# Designing a minibinder for a DUF6471 protein

The target is a DUF6471 domain-containing protein from Betaproteobacteria.

Target sequence: MTTPINWNREARRLLKGELARREIGYKALSRALERFGIDEDPKVLSTKINRGTFSFAFFLQCMRALDIDTVRVRDE

Starting binder sequence: SNRMTKKDVEKELKKLRKAVKELREDPDATYAEAEAVENMLAVFLDALADADITSEDWDEAFAEFSSLQDQADDVAEELINQ

The two are predicted to dock like this:
Amino acid sequence: MTTPINWNREARRLLKGELARREIGYKALSRALERFGIDEDPKVLSTKINRGTFSFAFFLQCMRALDIDTVRVRDE
Amino acid sequence: SNRMTKKDVEKELKKLRKAVKELREDPDATYAEAEAVENMLAVFLDALADADITSEDWDEAFAEFSSLQDQADDVAEELINQ
Repeated sequence: MTTPINWNREARRLLKGELARREIGYKALSRALERFGIDEDPKVLSTKINRGTFSFAFFLQCMRALDIDTVRVRDE
Repeated sequence: SNRMTKKDVEKELKKLRKAVKELREDPDATYAEAEAVENMLAVFLDALADADITSEDWDEAFAEFSSLQDQADDVAEELINQ
């Protein structure tokens, strides 16, 4: 029997990877989202992101707030 | 029901630290074992979110949690891709 893919892990690794490559912490992300019109506490952001259960809309908000236009979904 | 105190957080982090270390050092580790450690980390994160500790202690605990989660996730990813 094959073990199913843990999609929450895939999601959190993708978003955390983008933050790490840019050395962006959750306080900085919170400020970026606020400038984009979204008010969310850094502790809430960090918890939501590390659960990996955030919506795709939330992911898009993060990408736009950080001016990221391309993400690699799979590493080679 | 009871929120974790600082002492509770330290105790749980010690358990997680040991579990992740054992996972990384076991050449016979299985995907199921890696996923079990990831589940322990997920349970801890939910409890940490509501912990009765200072913001400074929360930040410190979260930083260690995040490092441990990355390590466990890396092991799980390596094993699922074999």

All structures and binding outcomes here are computed predictions, not laboratory measurements.

## The arginine patch and the surface around target Asn50

A42D replaces Ala42 on binder helix 2, a residue with no lasting target contact. Does it improve or worsen predicted binding?

Prediction: It improves it. Asp42 forms a salt bridge with target Arg12, and binder Trp58 settles against target Thr47. An extra negative charge probably suits this arginine-rich patch. The mutant becomes the reference, the best design so far, on which further edits are built and judged.

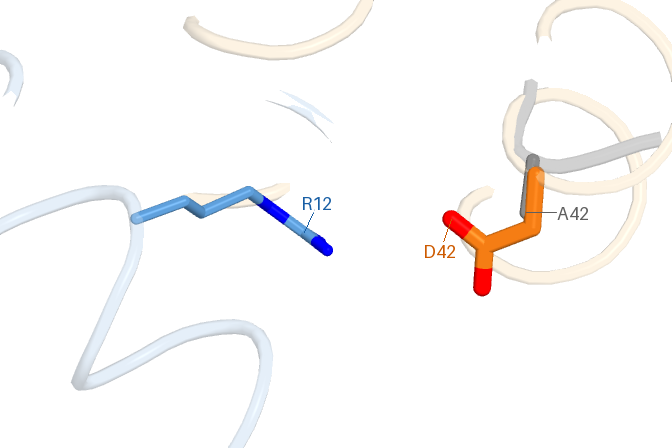
A42D beside target Arg12, with the old side chain gray, the new one orange and the target residue blue. Here and below, any dashes link polar atoms that lie close in one sampled model; the description keeps to bonds found in a majority of the models.

Asp73, on binder helix 3, rests against target Arg9 and forms a salt bridge with Arg12. What is D73Y likely to do to binding?

Prediction: Likely diminish it greatly, so Asp73 stays. The mutant cannot be placed reliably on the target. A bulky, neutral ring is presumably a poor substitute for a small acid among arginines.

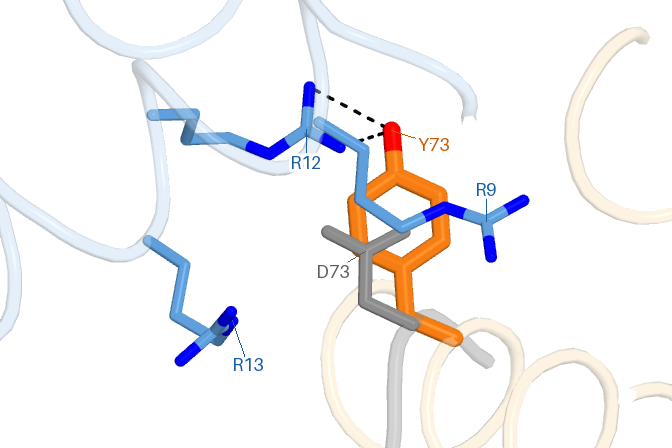
D73Y with target Arg9, Arg12 and Arg13.

Leu45, on binder helix 2, lies against target Thr47, Asn50 and Arg51. Would swapping the reference for the L45M mutant improve the design?

Prediction: No, it is a lateral change and is not kept. Met45 still touches target Asn50 and Arg51, while binder Phe62 takes over the contact with target Thr47. Binder Asp42 loses its salt bridge, but binder Ser66 gains a hydrogen bond to target Asn50. Such shifts may roughly cancel.

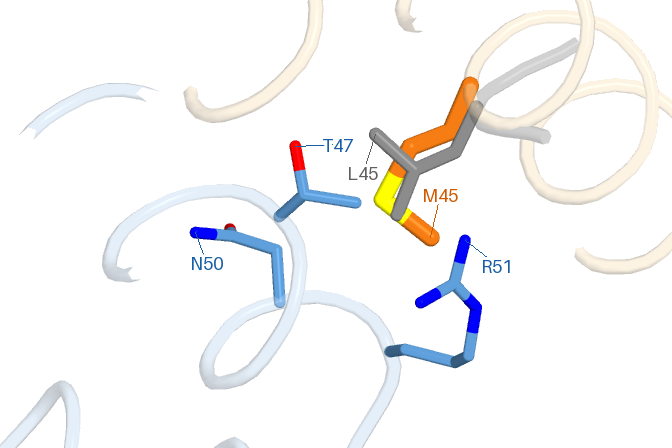
L45M with target Thr47, Asn50 and Arg51.

On helix 3, binder Phe65 touches target Asn50. Binder Glu77 lies along target Arg9 and Arg13, pairing with Arg9 but sitting near the like charge of Glu10. Would F65A/E77Q be preferred over the reference?

Prediction: No, the reference is expected to bind far better. No trustworthy pose emerges for the mutant. Losing the aromatic surface, the charge or both could be responsible.

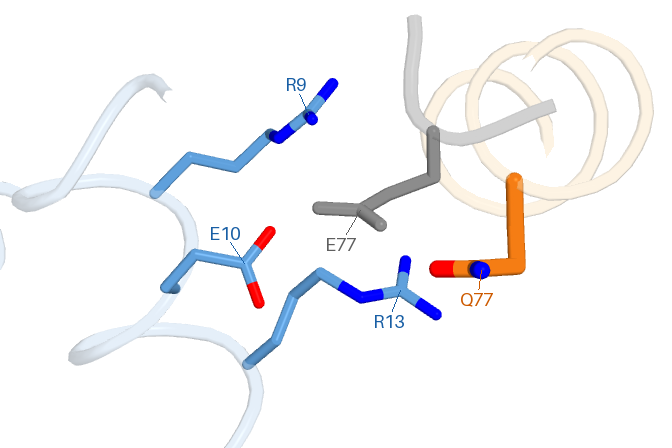
E77Q with target Arg9, Glu10 and Arg13.

D42N turns the binder's acidic partner for target Arg12 into an amide. Does this improve or worsen modelled binding?

Prediction: It worsens it, and Asp42 stays. Asn42 only grazes target Arg12, and binder Glu38, Trp58 and Ile80 lose packing contacts. Asparagine is close to aspartate in size, which points to charge as the useful feature.

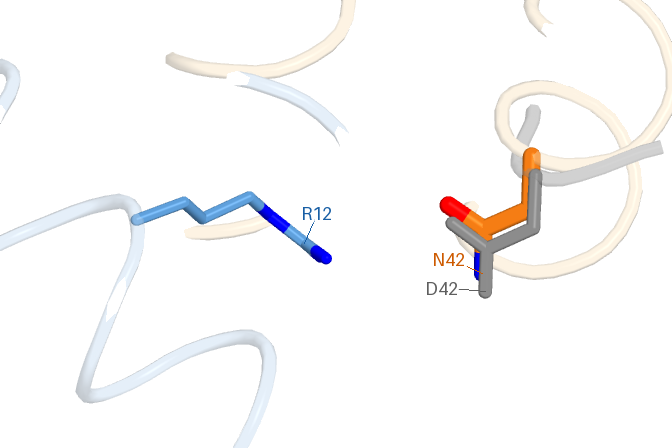
D42N with target Arg12.

Binder Asp46 forms a salt bridge with target Arg51, while binder Phe62 covers target Tyr26, Ser46 and Asn50. What is D46A/F62H likely to do to binding?

Prediction: Likely weaken it sharply, so neither edit is kept. Ala46 has no stable contact. His62 keeps target Tyr26 and hydrogen-bonds to Ser46 but leaves Asn50, and binder Asp42 loses its bridge. The missing charge and the more polar ring are both plausible causes.

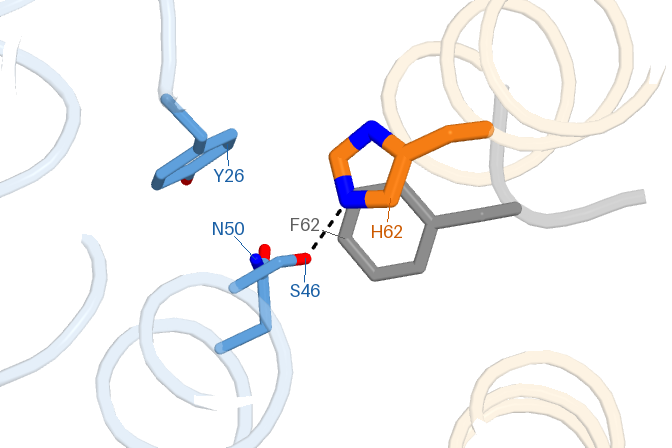
F62H with target Tyr26, Ser46 and Asn50.

## Around target Arg13, Lys16 and Arg51

Binder Gln69, on helix 3, leans on target Arg12 and hydrogen-bonds to Lys16 and the Asn50 backbone. Binder Glu77 meets target Arg9 and Arg13. Would moving to Q69W/E77Y improve the design?

Prediction: No, it is a setback, and the reference stands. Trp69 lies against target Arg12 and Asn50 without the hydrogen bonds. Tyr77 touches target Arg13 but cannot form the salt bridge to Arg9. Aromatic bulk seems not to repay the lost polar interactions.

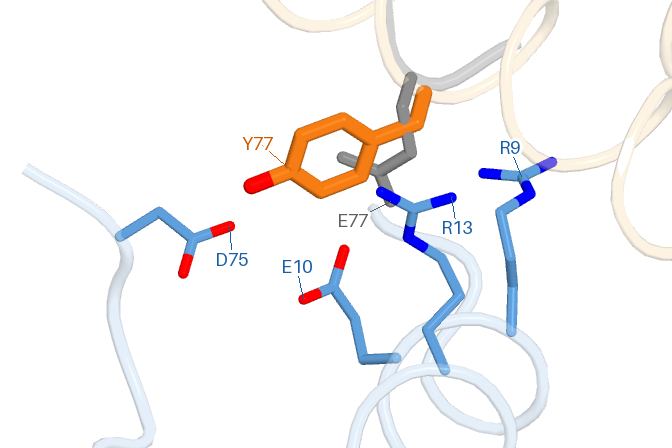
E77Y with target Arg9, Glu10, Arg13 and Asp75.

Binder Asp42 and Asp74 form salt bridges with target Arg12 and Arg13, respectively. Would D42E/D74L be preferred for engaging the target?

Prediction: No, the reference has better computed binding and stays. Glu42 merely brushes target Asn8, and Leu74 finds no steady partner. The longer acid may be poorly positioned, but its effect cannot be separated from the loss of charge at 74.

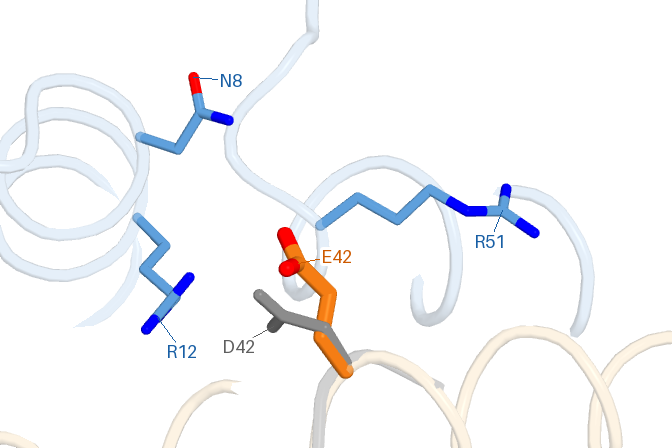
D42E with target Asn8, Arg12 and Arg51.

Binder Asp46 pairs with target Arg51, whereas binder Ser66, on helix 3, hardly reaches target Lys16 and Asn50. Does D46E/S66D improve or worsen predicted binding?

Prediction: It improves it, and both edits join A42D in the reference. Glu46 preserves the salt bridge to target Arg51, and Asp66 adds one to target Lys16. The new charge pair is an appealing explanation, although neither edit is tested alone.

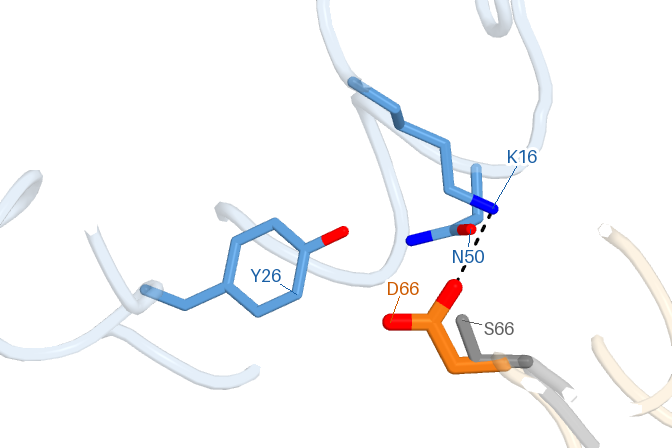
S66D with target Lys16, Tyr26 and Asn50.

## Target Thr47 and the ends of the interface

L45N puts a small amide where binder Leu45 meets target Thr47, Asn50 and Arg51. What is its likely effect on binding?

Prediction: A large loss, so the reference is unchanged. Asn45 sits against target Thr47 and hydrogen-bonds to its backbone, but gives up Asn50 and Arg51. In this setting, the new bond apparently does not make up for leucine's broader coverage.

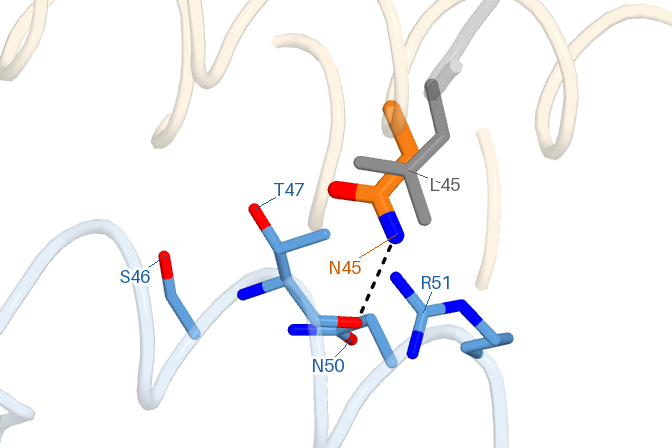
L45N with target Ser46, Thr47, Asn50 and Arg51.

Asp59, on binder helix 3, only skims target Lys27 and Lys43. Would adopting D59E improve on the reference?

Prediction: No, it is a sideways step, and Asp59 stays. The longer Glu59 does form a salt bridge with target Lys27. A pair of flexible, well-hydrated side chains may gain little by coming together.

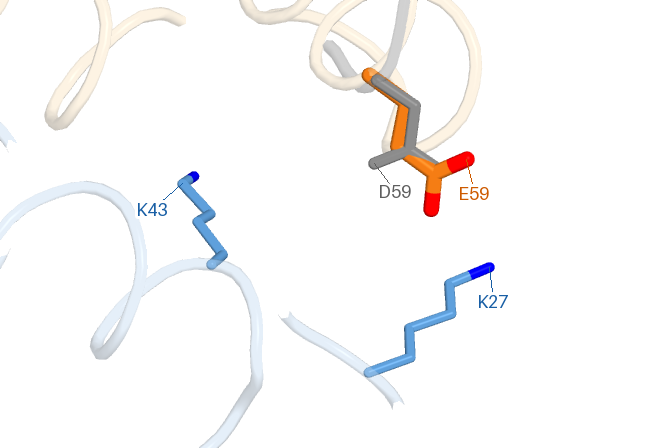
D59E with target Lys27 and Lys43.

Binder Leu45 contacts target Thr47, Asn50 and Arg51, and binder Ile80, at the end of helix 3, touches target Ile5. Would L45N/I80E be preferred over the reference?

Prediction: No, the reference is expected to bind better and is retained. Asn45 hydrogen-bonds to target Ser46, while binder Phe62 loses target Ser46 and Asn50. Glu80 lies along target Thr3, Pro4 and Ile5, bonds to the Asn6 backbone and pairs with Arg9, though close to Glu10. The loss is milder than with L45N alone, so these contacts may partly compensate.

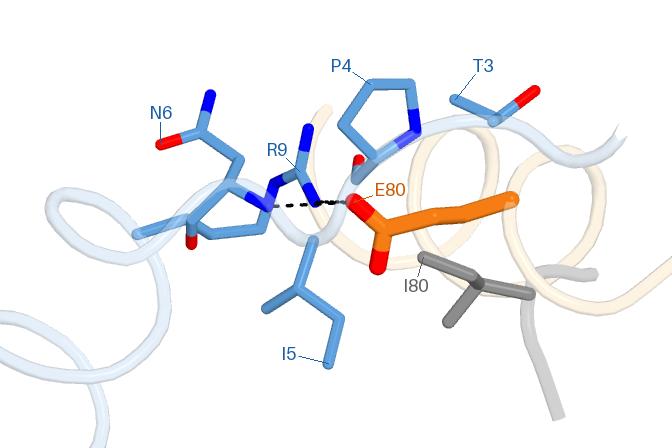
I80E with target Thr3, Pro4, Ile5, Asn6 and Arg9.

## The polar network around target Arg12

Binder Gln69 links target Arg12, Lys16 and Asn50, and its neighbor Asp70 forms a salt bridge with target Lys16. Does Q69D/D70P improve or worsen modelled binding?

Prediction: It worsens it greatly, and both edits are dropped. There is no dependable pose to inspect. Proline may distort helix 3, and aspartate lacks glutamine's reach and side-chain hydrogen-bond donor.

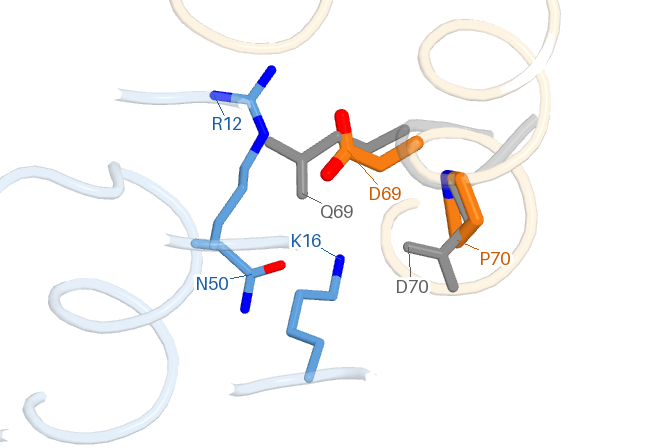
Q69D/D70P laid onto the earlier design's pose, with target Arg12, Lys16 and Asn50.

Binder Leu45 and Gln69 reach target Asn50 from different helices, one by packing and the other by a hydrogen bond to its backbone. What is L45T/Q69Y likely to do to binding?

Prediction: Likely diminish it severely, leaving the reference in place. The mutant's placement is too uncertain for contacts to explain why. Threonine's shorter reach or the replacement of glutamine's amide by a ring could each contribute.

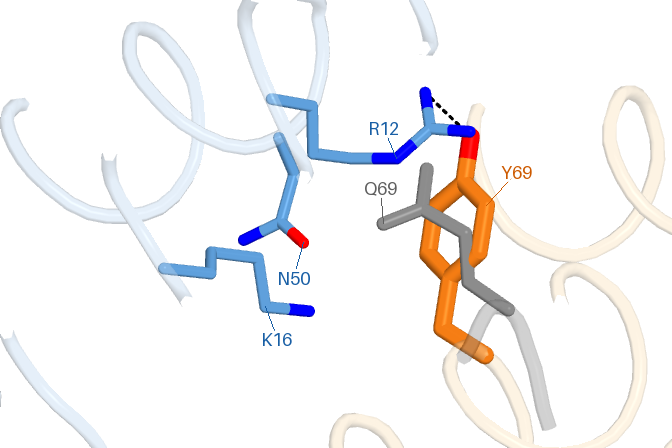
Q69Y with target Arg12, Lys16 and Asn50.

Binder Asp73 pairs with target Arg12 and touches Arg9 and Arg13, while binder Asp74 pairs with target Arg13. Would switching to D73I/D74Y improve the design?

Prediction: No, it is a major setback and is discarded. Ile73 rests against target Arg9 and Arg12, and Tyr74 makes no lasting contact. Binder Glu38 and Asp42 also lose their bridges to target Arg12, suggesting that the edits unsettle a wider charge network.

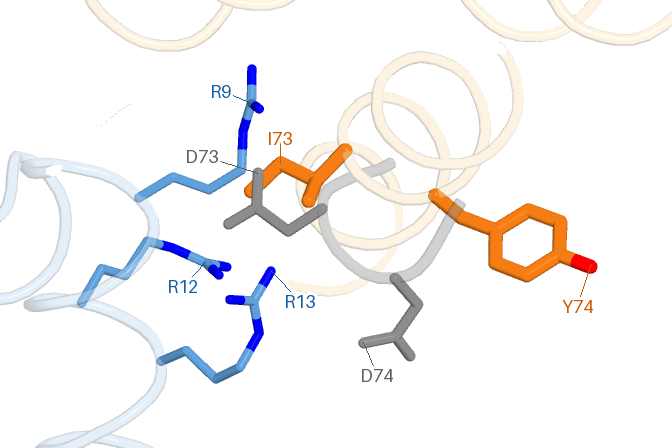
D73I/D74Y with target Arg9, Arg12 and Arg13.

Binder Gln69 hydrogen-bonds to target Lys16 and Asn50, and binder Glu77 now forms salt bridges with target Arg9 and Arg13. Would Q69L/E77Q be the preferred design?

Prediction: No, the reference has far better modelled binding and remains. Leu69 touches target Arg12 and Asn50, and Gln77 touches target Arg13, but those hydrogen bonds and salt bridges vanish. Similar size seems insufficient without the matching chemistry, though each edit's share is unknown.

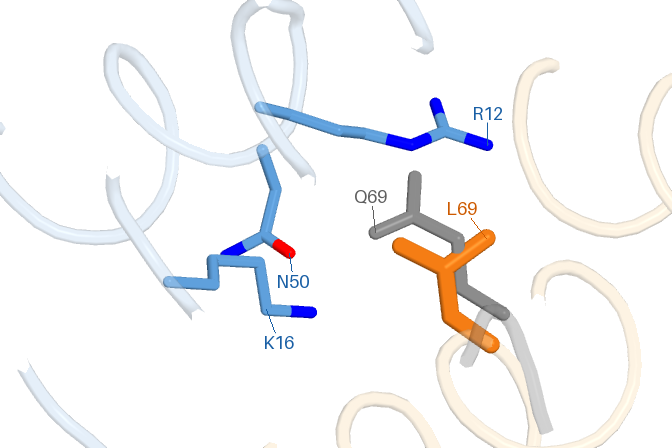
Q69L with target Arg12, Lys16 and Asn50.

Glu38, on binder helix 2, forms salt bridges with target Arg9 and Arg12. Does E38Q improve or worsen predicted binding?

Prediction: It worsens it by a wide margin, so Glu38 stays. Gln38 touches and hydrogen-bonds to target Arg9 but leaves Arg12. Binder Tyr31 loses its hydrogen bond to target Arg9, and binder Asp74 its bridge to target Arg13. With shape nearly unchanged, the missing charge is the likely cause.

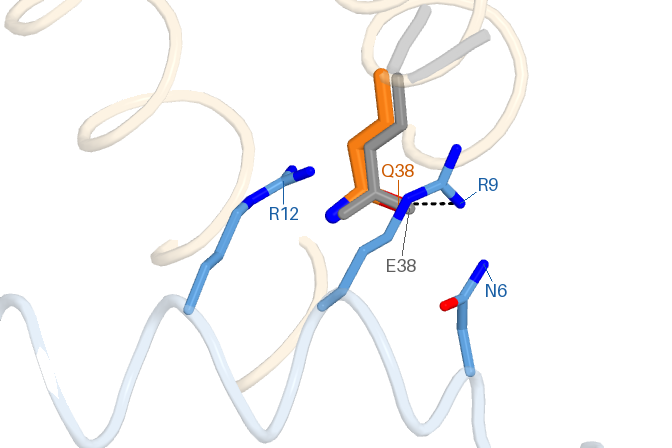
E38Q with target Asn6, Arg9 and Arg12.

## Between target Tyr26 and Asn50

Binder Leu45 lies against target Thr47, Asn50 and Arg51, and binder Phe62 against target Tyr26, Ser46 and Asn50. What is L45N/F62I likely to do to binding?

Prediction: Likely enhance it, and the mutant becomes the reference. Asn45 touches target Thr47 and bonds to its backbone, while Ile62 keeps target Tyr26 and Ser46. Binder Trp58 gains target Tyr26 and Lys27, and binder Ser55 hydrogen-bonds to that lysine. Meanwhile, binder Asp42 and Asp70 lose their respective bridges to target Arg12 and Lys16.

L45N alone fares far worse against the same reference, so F62I makes the difference when Asn45 is present. The smaller isoleucine may let this end of helix 3 settle closer. F62I is not tested with Leu45.

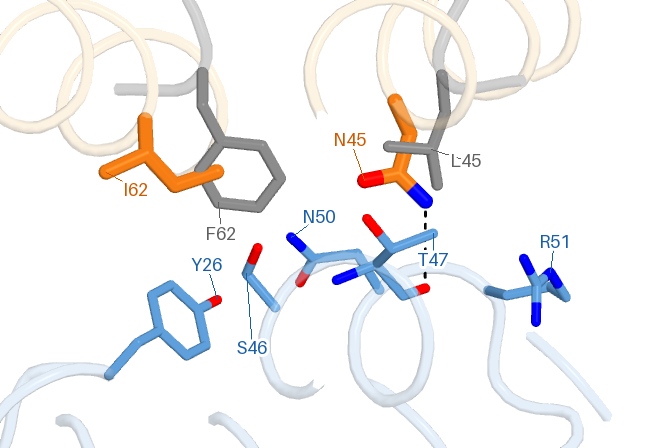
L45N/F62I with target Tyr26, Ser46, Thr47, Asn50 and Arg51.

## The whole interface

The best design carries A42D/L45N/D46E/F62I/S66D. It is predicted to bind far better than the start, and its interface is modelled with confidence.

Final binder sequence: SNRMTKKDVEKELKKLRKAVKELREDPDATYAEAEAVENMLDVFNEALADADITSEDWDEAIAEFDSLQDQADDVAEELINQ

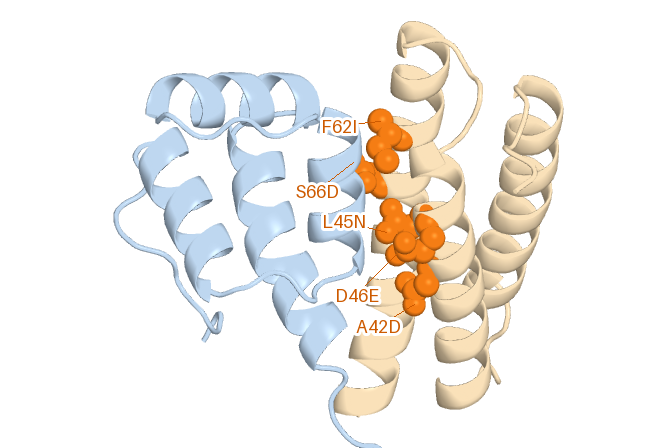
The final complex, with the target pale blue, the binder pale orange and side chains that differ from the start as orange spheres.

The predictions favor an acidic face opposite target Arg9, Arg12, Arg13 and Lys16. Single edits support binder Glu38, Asp42 and Asp73, although Asp42's salt bridge is absent from the final model. Binder Asp66, Asp70, Asp74 and Glu77 extend that face, with evidence only from paired edits. Binder Gln69 supplies an amide that links target Lys16 to the Asn50 backbone.

Toward target Tyr26, Thr47 and Asn50, the predictions favor packing from binder Trp58, Ile62 and Phe65, with Asn45 favored only alongside Ile62. Binder Glu46 and Asp59 meet target Arg51 and Lys27, while binder Tyr31 and Ile80 cover target Thr3 at the far end.

The predictions argue against neutralizing the acids that face the arginines. Mutants that replace binder Gln69, put proline at 70, or combine His62 with Ala46 also fare poorly. An added salt bridge need not help, and binder positions 45 and 62 are best judged together.